Client: The site I'm looking at on this DUF6930 domain-containing protein from Pseudomonadota has a glutamate on a helix, a lone acid among largely nonpolar neighbours.

The target: MPIEPSDYAHNEAWLLFQLNEAPVMTEADGDFNAMAIMEVATGMIFGMELVQVSMSGLPEFLSRKLLADAEGQSGSRPQKLFIATEYHADDLVKVAEAMGIEVERVPAKDLSGITQEAREGFAAHVSGGRIQ

The starting nanobody: QVQLVESGGGVVQAGGSLRLSCAASGSSFRLITAAWYRQAPGNVRRLVAAIMTASGATNYEDSVRGRFTISRDNAENTVSLQMNSLKPEDTAIYYCNVQLFDPSSFEFINSWGQGTQVTVSS

In silico complex, binder last:
């Protein structure tokens, strides 16, 4: 079932998603995916990390940084974190669970509606995938 | 750097209406989300309403659902909160909050208004 903002209290749930449609290309360091944490009730983005496309998901150190930065911005931890079943995030799951956050895997299609706003906003400013 | 100008607050009798407005200036970036929060004395700031500006998807605090309507005018970069059937419990400072993405710093930027007082007398 699609994740809808109106079903959640403020800061009850976060979700992890990929902001970019096409890889974020660089001249020297390869191509990246932009992974972000969203607060479900508002659609607000609490954190973002760049992960090389060649990696099989978020490594532990980026997972720790992403979740810590999100906690710092929000001022609290959520009860739950949604992650697409299709995204490899074993290290992030371990870090979140160690923080007391329940991780729930959902089909990527259930996240597409709620994340569309952020993805379109990101694409409008990074179209073509280049970072200067 | 997005500057927010809030307006529309004031004193109103219970059962009355007010319309809060929040105009974003200093940036032509597409806003990602906008929200209104409120804070009564001695309490934490709480979400009242949020809108995802492209899709128009909204969320409301239960106590205001059906009475308050958040809206966005993309052409004017303005977010509004129509408040109907006001109750004394709605008395608070109301804050506008917006988020945009800044490609020059590669960061999401949150901007807050200065707050506007709403007082509902019985």
């Amino acid at each position: 079932m699609p994740i809808e903002p109106s079903d959640y209290a403020h800061n009850e749930a976060w979700l992890l998603f990929q902001l970019n449609e096409a890889p974020v290309m660089t001249e020297a360091d390869g191509d990246f995916n932009a992974m972000a944490i969203m607060e479900v009730a508002t659609g607000m983005i609490f954190g973002m990390e760049l992960v090389q496309v060649s990696m099989s998901g978020l490594p532990e150190f980026l997972s720790r940084k992403l979740l810590a930065d999100a906690e710092g911005q929000s001022g609290s931890r959520p009860q739950k974190l949604f992650i697409a079943t299709e995204y490899h995030a074993d290290d992030l799951v371990k870090v979140a669970e160690a923080m007391g956050i329940e991780v729930e895997r959902v089909p990527a299609k259930d996240l597409s509606g709620i994340t569309q706003e952020a993805r379109e906003g990101f694409a409008a400013h990074v179209s073509g995938g280049r970072i200067q | 750097q997005v500057q927010l100008v809030e307006s529309g607050g004031g004193v109103v009798q219970a059962g009355g209406s007010l319309r809060l407005s929040c105009a974003a200036s200093g940036s032509s970036f597409r806003l990602i989300t906008a929200a209104w929060y409120r804070q009564a004395p001695g309490n934490v700031r709480r979400l009242v309403a949020a809108i995802m500006t492209a899709s128009g998807a909204t969320n409301y605090e239960d106590s205001v659902r059906g009475r308050f309507t958040i809206s966005r005018d993309n052409a004017e970069n303005t977010v509004s909160l129509q408040m109907n059937s006001l109750k004394p419990e709605d008395t608070a400072i109301y804050y506008c909050n917006v988020q945009l993405f800044d490609p020059s710093s590669f960061e999401f930027i949150n901007s807050w208004g200065q707050g506007t007082q709403v007082t509902v007398s019985s």

Consultant: Every structure and binding effect we discuss is computed, and none is measured. Numbering is sequential along each chain, with no antibody scheme, which makes that glutamate Glu117. Each step is compared with the parent, the best design up to then.

Client: In the binder's CDR2, Thr53 hydrogen-bonds to the target's Glu117 through both backbone and side chain. Is Thr53→Ile predicted to impair binding?

Consultant: No, predicted binding improves, and this becomes the parent. Ile53 keeps only the backbone bond. The hydroxyl appears dispensable, though the contacts don't explain the gain.

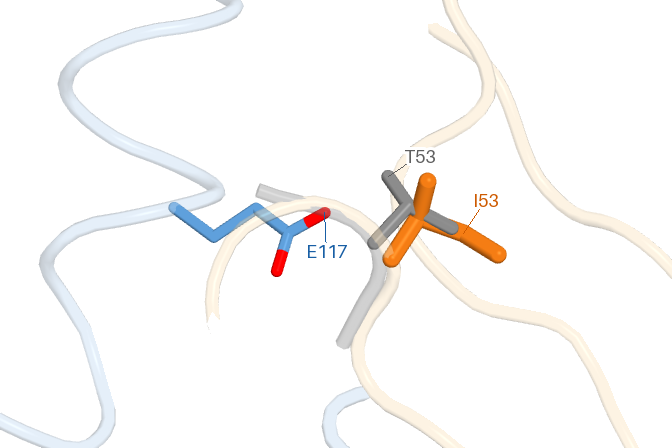
Thr53→Ile beside the target's Glu117, with the old side chain gray, the new one orange and target residues blue. The close-ups each come from a single predicted structure, whose polar contacts are dashed; the description keeps to bonds found in a majority of the models.

Client: Gln99 in CDR3 lies against the target's Met44 and Ile45 and bonds to the Ile45 backbone. How would you classify the predicted effect of Gln99→Asn?

Consultant: Detrimental, so the parent stands. Asparagine makes the same contacts. Being a carbon shorter, it may reach them less comfortably in this setting.

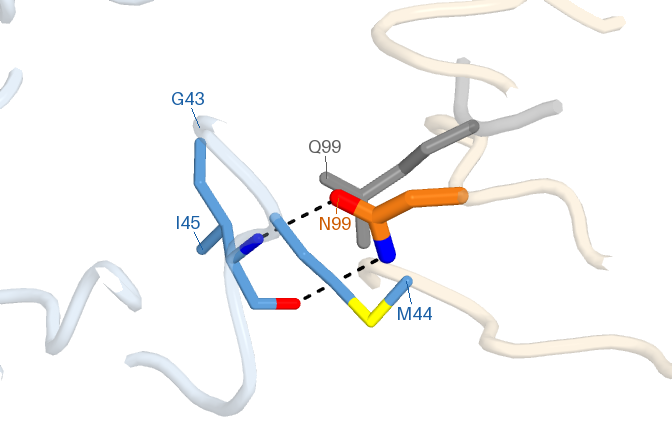
Gln99→Asn with the target's Gly43, Met44 and Ile45.

Client: Met52 in CDR2 touches the target's Ile114 and Glu117. Does the Met52→Arg variant retain less predicted affinity than the parent?

Consultant: No, about the same, and it isn't adopted. Arg52 meets the target's Pro5 and Glu117 and bonds to the Val40 backbone, while the binder's Asn59 loses its bond to Tyr8. The changes may cancel.

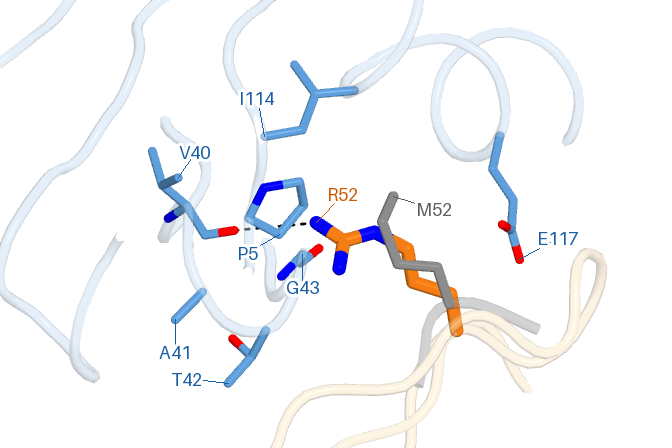
Met52→Arg among target residues including Pro5, Val40, Ile114 and Glu117.

Client: That Asn59, in CDR2, bonds to the target backbone at Pro5, Tyr8 and Ala41, and touches Ser6. Characterise the modelled outcome of Asn59→Met.

Consultant: Greatly impaired binding in the model, so asparagine stays. Methionine rests against the target's His10 and Ala41 but makes none of those bonds. Nonpolar contact is probably a poor substitute for an amide where the target exposes backbone.

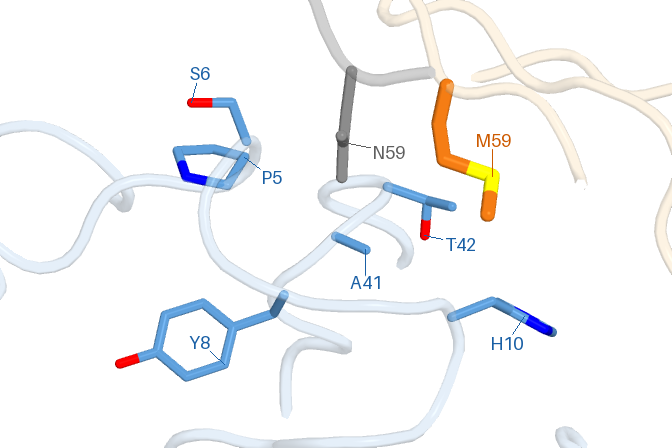
Asn59→Met near the target's Pro5, Ser6, Tyr8, His10 and Ala41.

Client: Thr33 in CDR1 sits against the target's Gly43. Would Thr33→Leu be expected to impair binding?

Consultant: Yes, predicted binding falls sharply, and the swap is dropped. Leucine touches the target's Met44 as well as Gly43, but the binder's Asn59 again loses its bond to Tyr8. A glycine lets a partner approach closely, so extra bulk may push the surfaces out of register.

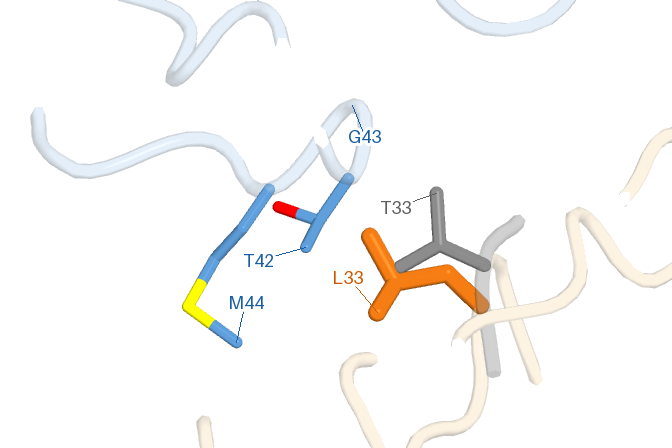
Thr33→Leu facing the target's Thr42, Gly43 and Met44.

Client: Now take Met52→Arg and Gln99→Asn together. The parent's Met52 still touches the target's Ile114 and Glu117, and Gln99 its Met44 and Ile45. Is the predicted effect enhancing, neutral or detrimental?

Consultant: Enhancing, and both enter the parent. Arg52 now bonds to the target's Ile114 backbone, Asn99 keeps glutamine's contacts, and the binder's Arg30 reaches Gly121. Neither swap helped alone, so the gain belongs to the pair, perhaps through a small shift in how the nanobody sits.

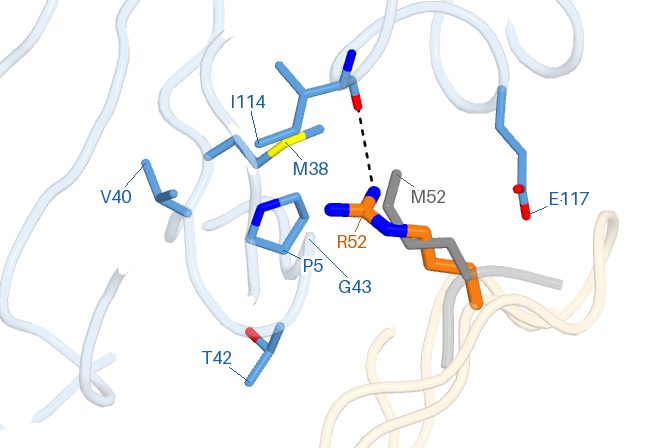
Met52→Arg, one of the paired swaps, near the target's Pro5, Val40, Ile114 and Glu117.

Client: Ser55 in CDR2 bonds to the target's Glu117 through backbone and side chain. Does Ser55→Glu leave less predicted affinity?

Consultant: No, roughly the same, and serine stays. Glu55 merely touches Glu117, and the binder's Ala54 loses its bond there too. Elsewhere, the binder's Asn110 gains a bond to Gln73 and Arg52 switches from Ile114 to Val40, which may compensate.

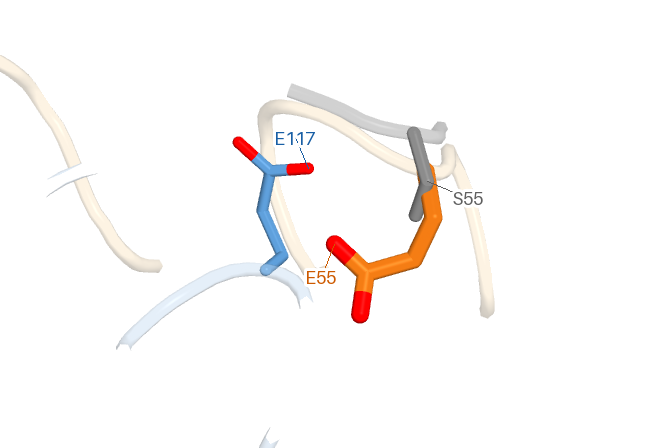
Ser55→Glu beside the target's Glu117.

Client: Arg30 in CDR1 leans on the target's Gly121 and His125. What outcome is predicted for Arg30→Tyr?

Consultant: Improved binding, and tyrosine is carried forward. It keeps both contacts and adds hydrogen bonds to the target backbone at Gly121 and Phe122. A flat ring probably suits the space a glycine leaves on a helix, with the hydroxyl anchoring its tip.

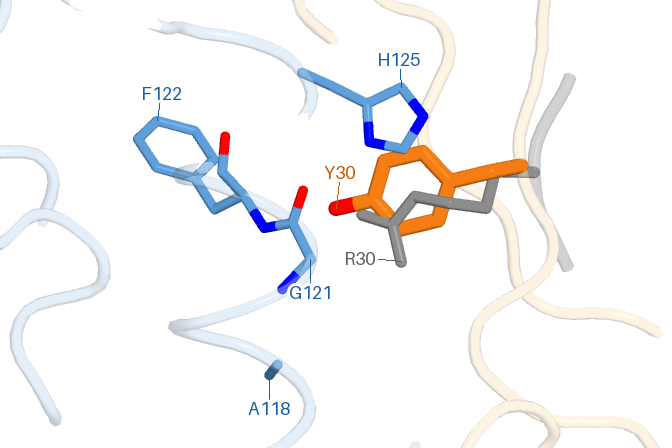
Arg30→Tyr along the target's Ala118, Gly121, Phe122 and His125.

Client: Phe106 in CDR3 nestles among the target's Met48, Leu50, Phe122, Val126 and Ile131. Does Phe106→Ile impair modelled binding?

Consultant: Yes, it does, so phenylalanine remains. Isoleucine reaches only Met48 and Ile131. It is hydrophobic too, but apparently too small to span this pocket between strand and helix.

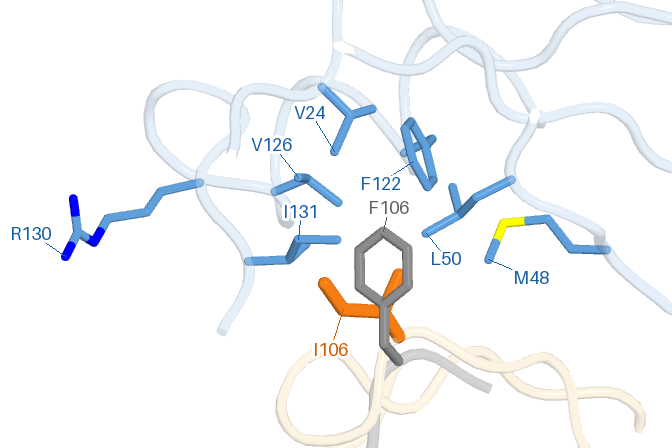
Phe106→Ile amid target residues including Met48, Leu50, Phe122, Val126 and Ile131.

Client: The binder's Asn99 touches the target's Met44 and Ile45 and bonds to the Ile45 backbone. How does Asn99→Leu classify in the predictions?

Consultant: Strongly detrimental, and it is discarded. The variant yields no reliable model of the complex, so its contacts are unknown. Leucine is close to asparagine in size but lacks the amide, which suggests the bond to Ile45 matters despite the greasy surroundings.

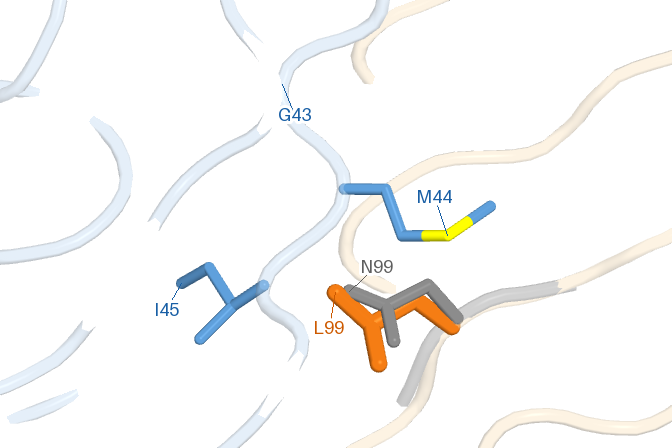
Asn99→Leu laid onto the earlier design's pose, beside the target's Gly43, Met44 and Ile45.

Client: Ala54 in CDR2 touches the target's Glu117 and bonds to it through its own backbone. Is Ala54→Val expected to retain less affinity?

Consultant: No, about as much is expected, and the parent is unchanged. Valine preserves both interactions. A backbone bond needs no particular side chain, which may explain the tolerance.

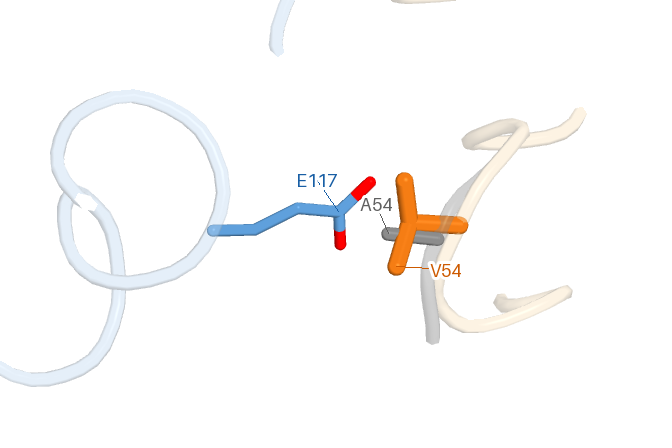
Ala54→Val next to the target's Glu117.

Client: Consider Ser55→Glu with Phe108→Trp. Ser55 bonds to the target's Glu117, while Phe108 in CDR3 covers its Leu19, Ile45, Gly47 and Met48. What is the predicted outcome?

Consultant: Impaired binding, so neither is kept. Trp108 meets the same residues as phenylalanine, and Glu55 keeps the backbone bond but brings its negative charge close to Glu117. Repulsion or crowding could be responsible. Glu55 was neutral on an earlier parent, but tryptophan has no step of its own, so the blame is uncertain.

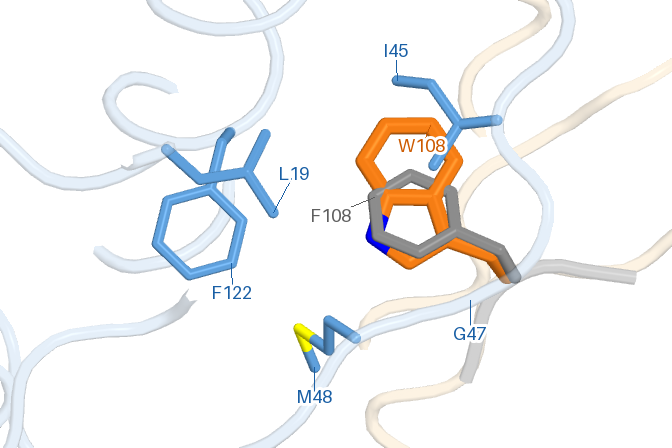
Phe108→Trp, one of the paired swaps, with the target's Leu19, Ile45, Gly47, Met48 and Phe122.

Client: Pro103 in CDR3 rests on the target's His125. Is Pro103→Leu predicted to impair binding?

Consultant: No, predicted binding improves, and leucine joins the parent. It still touches His125, while the binder's Ile32 now meets Ile45, and its Thr33 and Tyr37 meet Met44, though some other contacts go. Releasing proline's constraint may let the loop and its neighbours settle better.

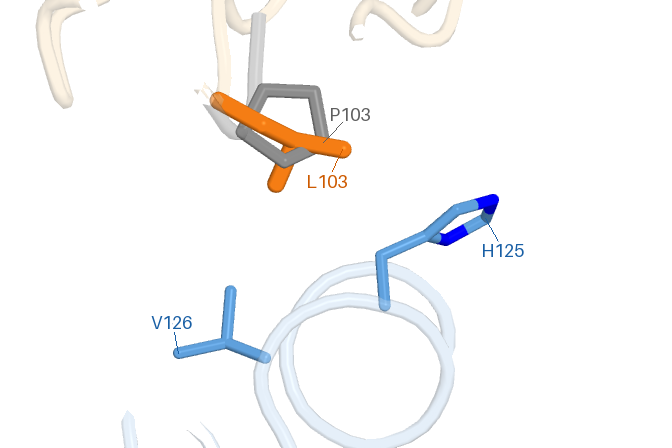
Pro103→Leu by the target's His125 and Val126.

Client: Take Asn99→Tyr with Phe108→Val. Asn99 lies by the target's Met44 and bonds to its Ile45 backbone, and Phe108 covers Leu19, Ile45 and Met48. How would you classify the computed effect?

Consultant: Severely detrimental, and both are rejected. No trustworthy binding arrangement emerges. Tyrosine replaces the amide with a bulky ring, while valine shrinks a large hydrophobic contact. Either could do the damage, and this step cannot separate them.

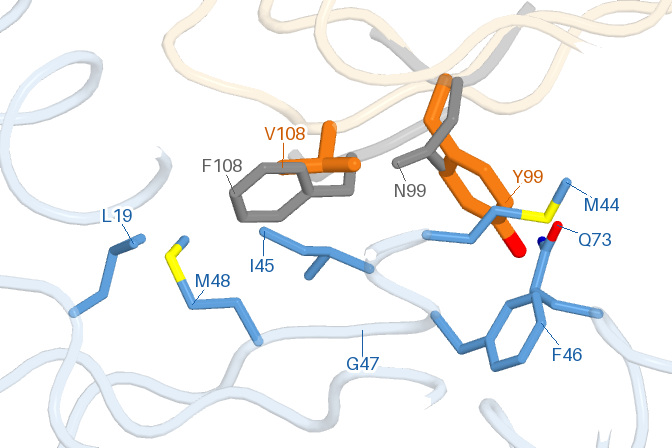
Asn99→Tyr and Phe108→Val laid onto the earlier design's pose, near the target's Leu19, Met44, Ile45 and Met48.

Client: The binder's Tyr30 lies on the target's Gly121 and His125 and bonds to the Phe122 backbone. Does Tyr30→His retain less predicted affinity?

Consultant: Yes, less, so tyrosine stays. Histidine touches only His125. The shorter ring seems unable to cover Gly121 and reach the backbone as tyrosine does.

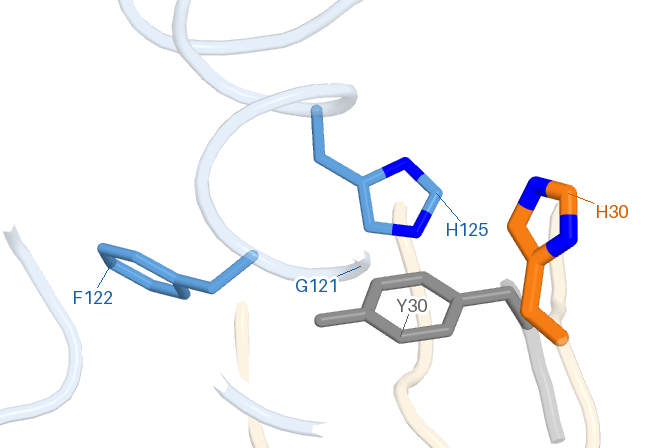
Tyr30→His with the target's Gly121, Phe122 and His125.

Client: Which design comes out best overall?

Consultant: The one carrying Arg30→Tyr, Met52→Arg, Thr53→Ile, Gln99→Asn and Pro103→Leu. It is predicted to bind far better than the start, with a confidently modelled interface.

Its sequence: QVQLVESGGGVVQAGGSLRLSCAASGSSFYLITAAWYRQAPGNVRRLVAAIRIASGATNYEDSVRGRFTISRDNAENTVSLQMNSLKPEDTAIYYCNVNLFDLSSFEFINSWGQGTQVTVSS

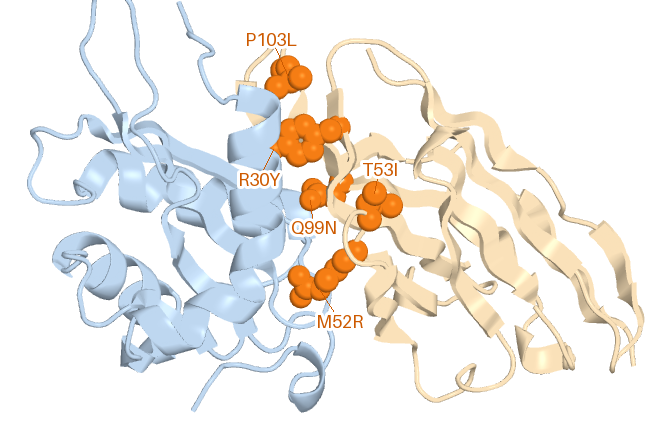
The whole final complex, with the target pale blue, the binder pale orange and the side chains that differ from the start as orange spheres.

Client: So what does this target want from a binder?

Consultant: The predictions favor hydrophobic CDR3 side chains combined with well-placed hydrogen bonds to the target backbone. The binder's Phe106 fills the pocket around Met48, Leu50 and Phe122, with Phe101 alongside and Phe108 covering Leu19 and Ile45. Against the helix bearing His125, they favor tyrosine at binder position 30, and leucine over proline at 103.

Position 99 appears to need an amide for the target's Ile45 backbone, with asparagine preferred only alongside Arg52, which ends up bonded to the Val40 backbone. The target's Glu117 is held by the binder's Ala54 and Ser55, and is more forgiving: isoleucine is favored at 53, and valine is tolerated at 54.

The predictions argue against extra bulk at binder position 33, smaller side chains at 30 or 106, and nonpolar replacements at 99 or 59, although Asn59 is not among the final model's contacts. An acid at 55, next to the target's Glu117, brings no predicted benefit.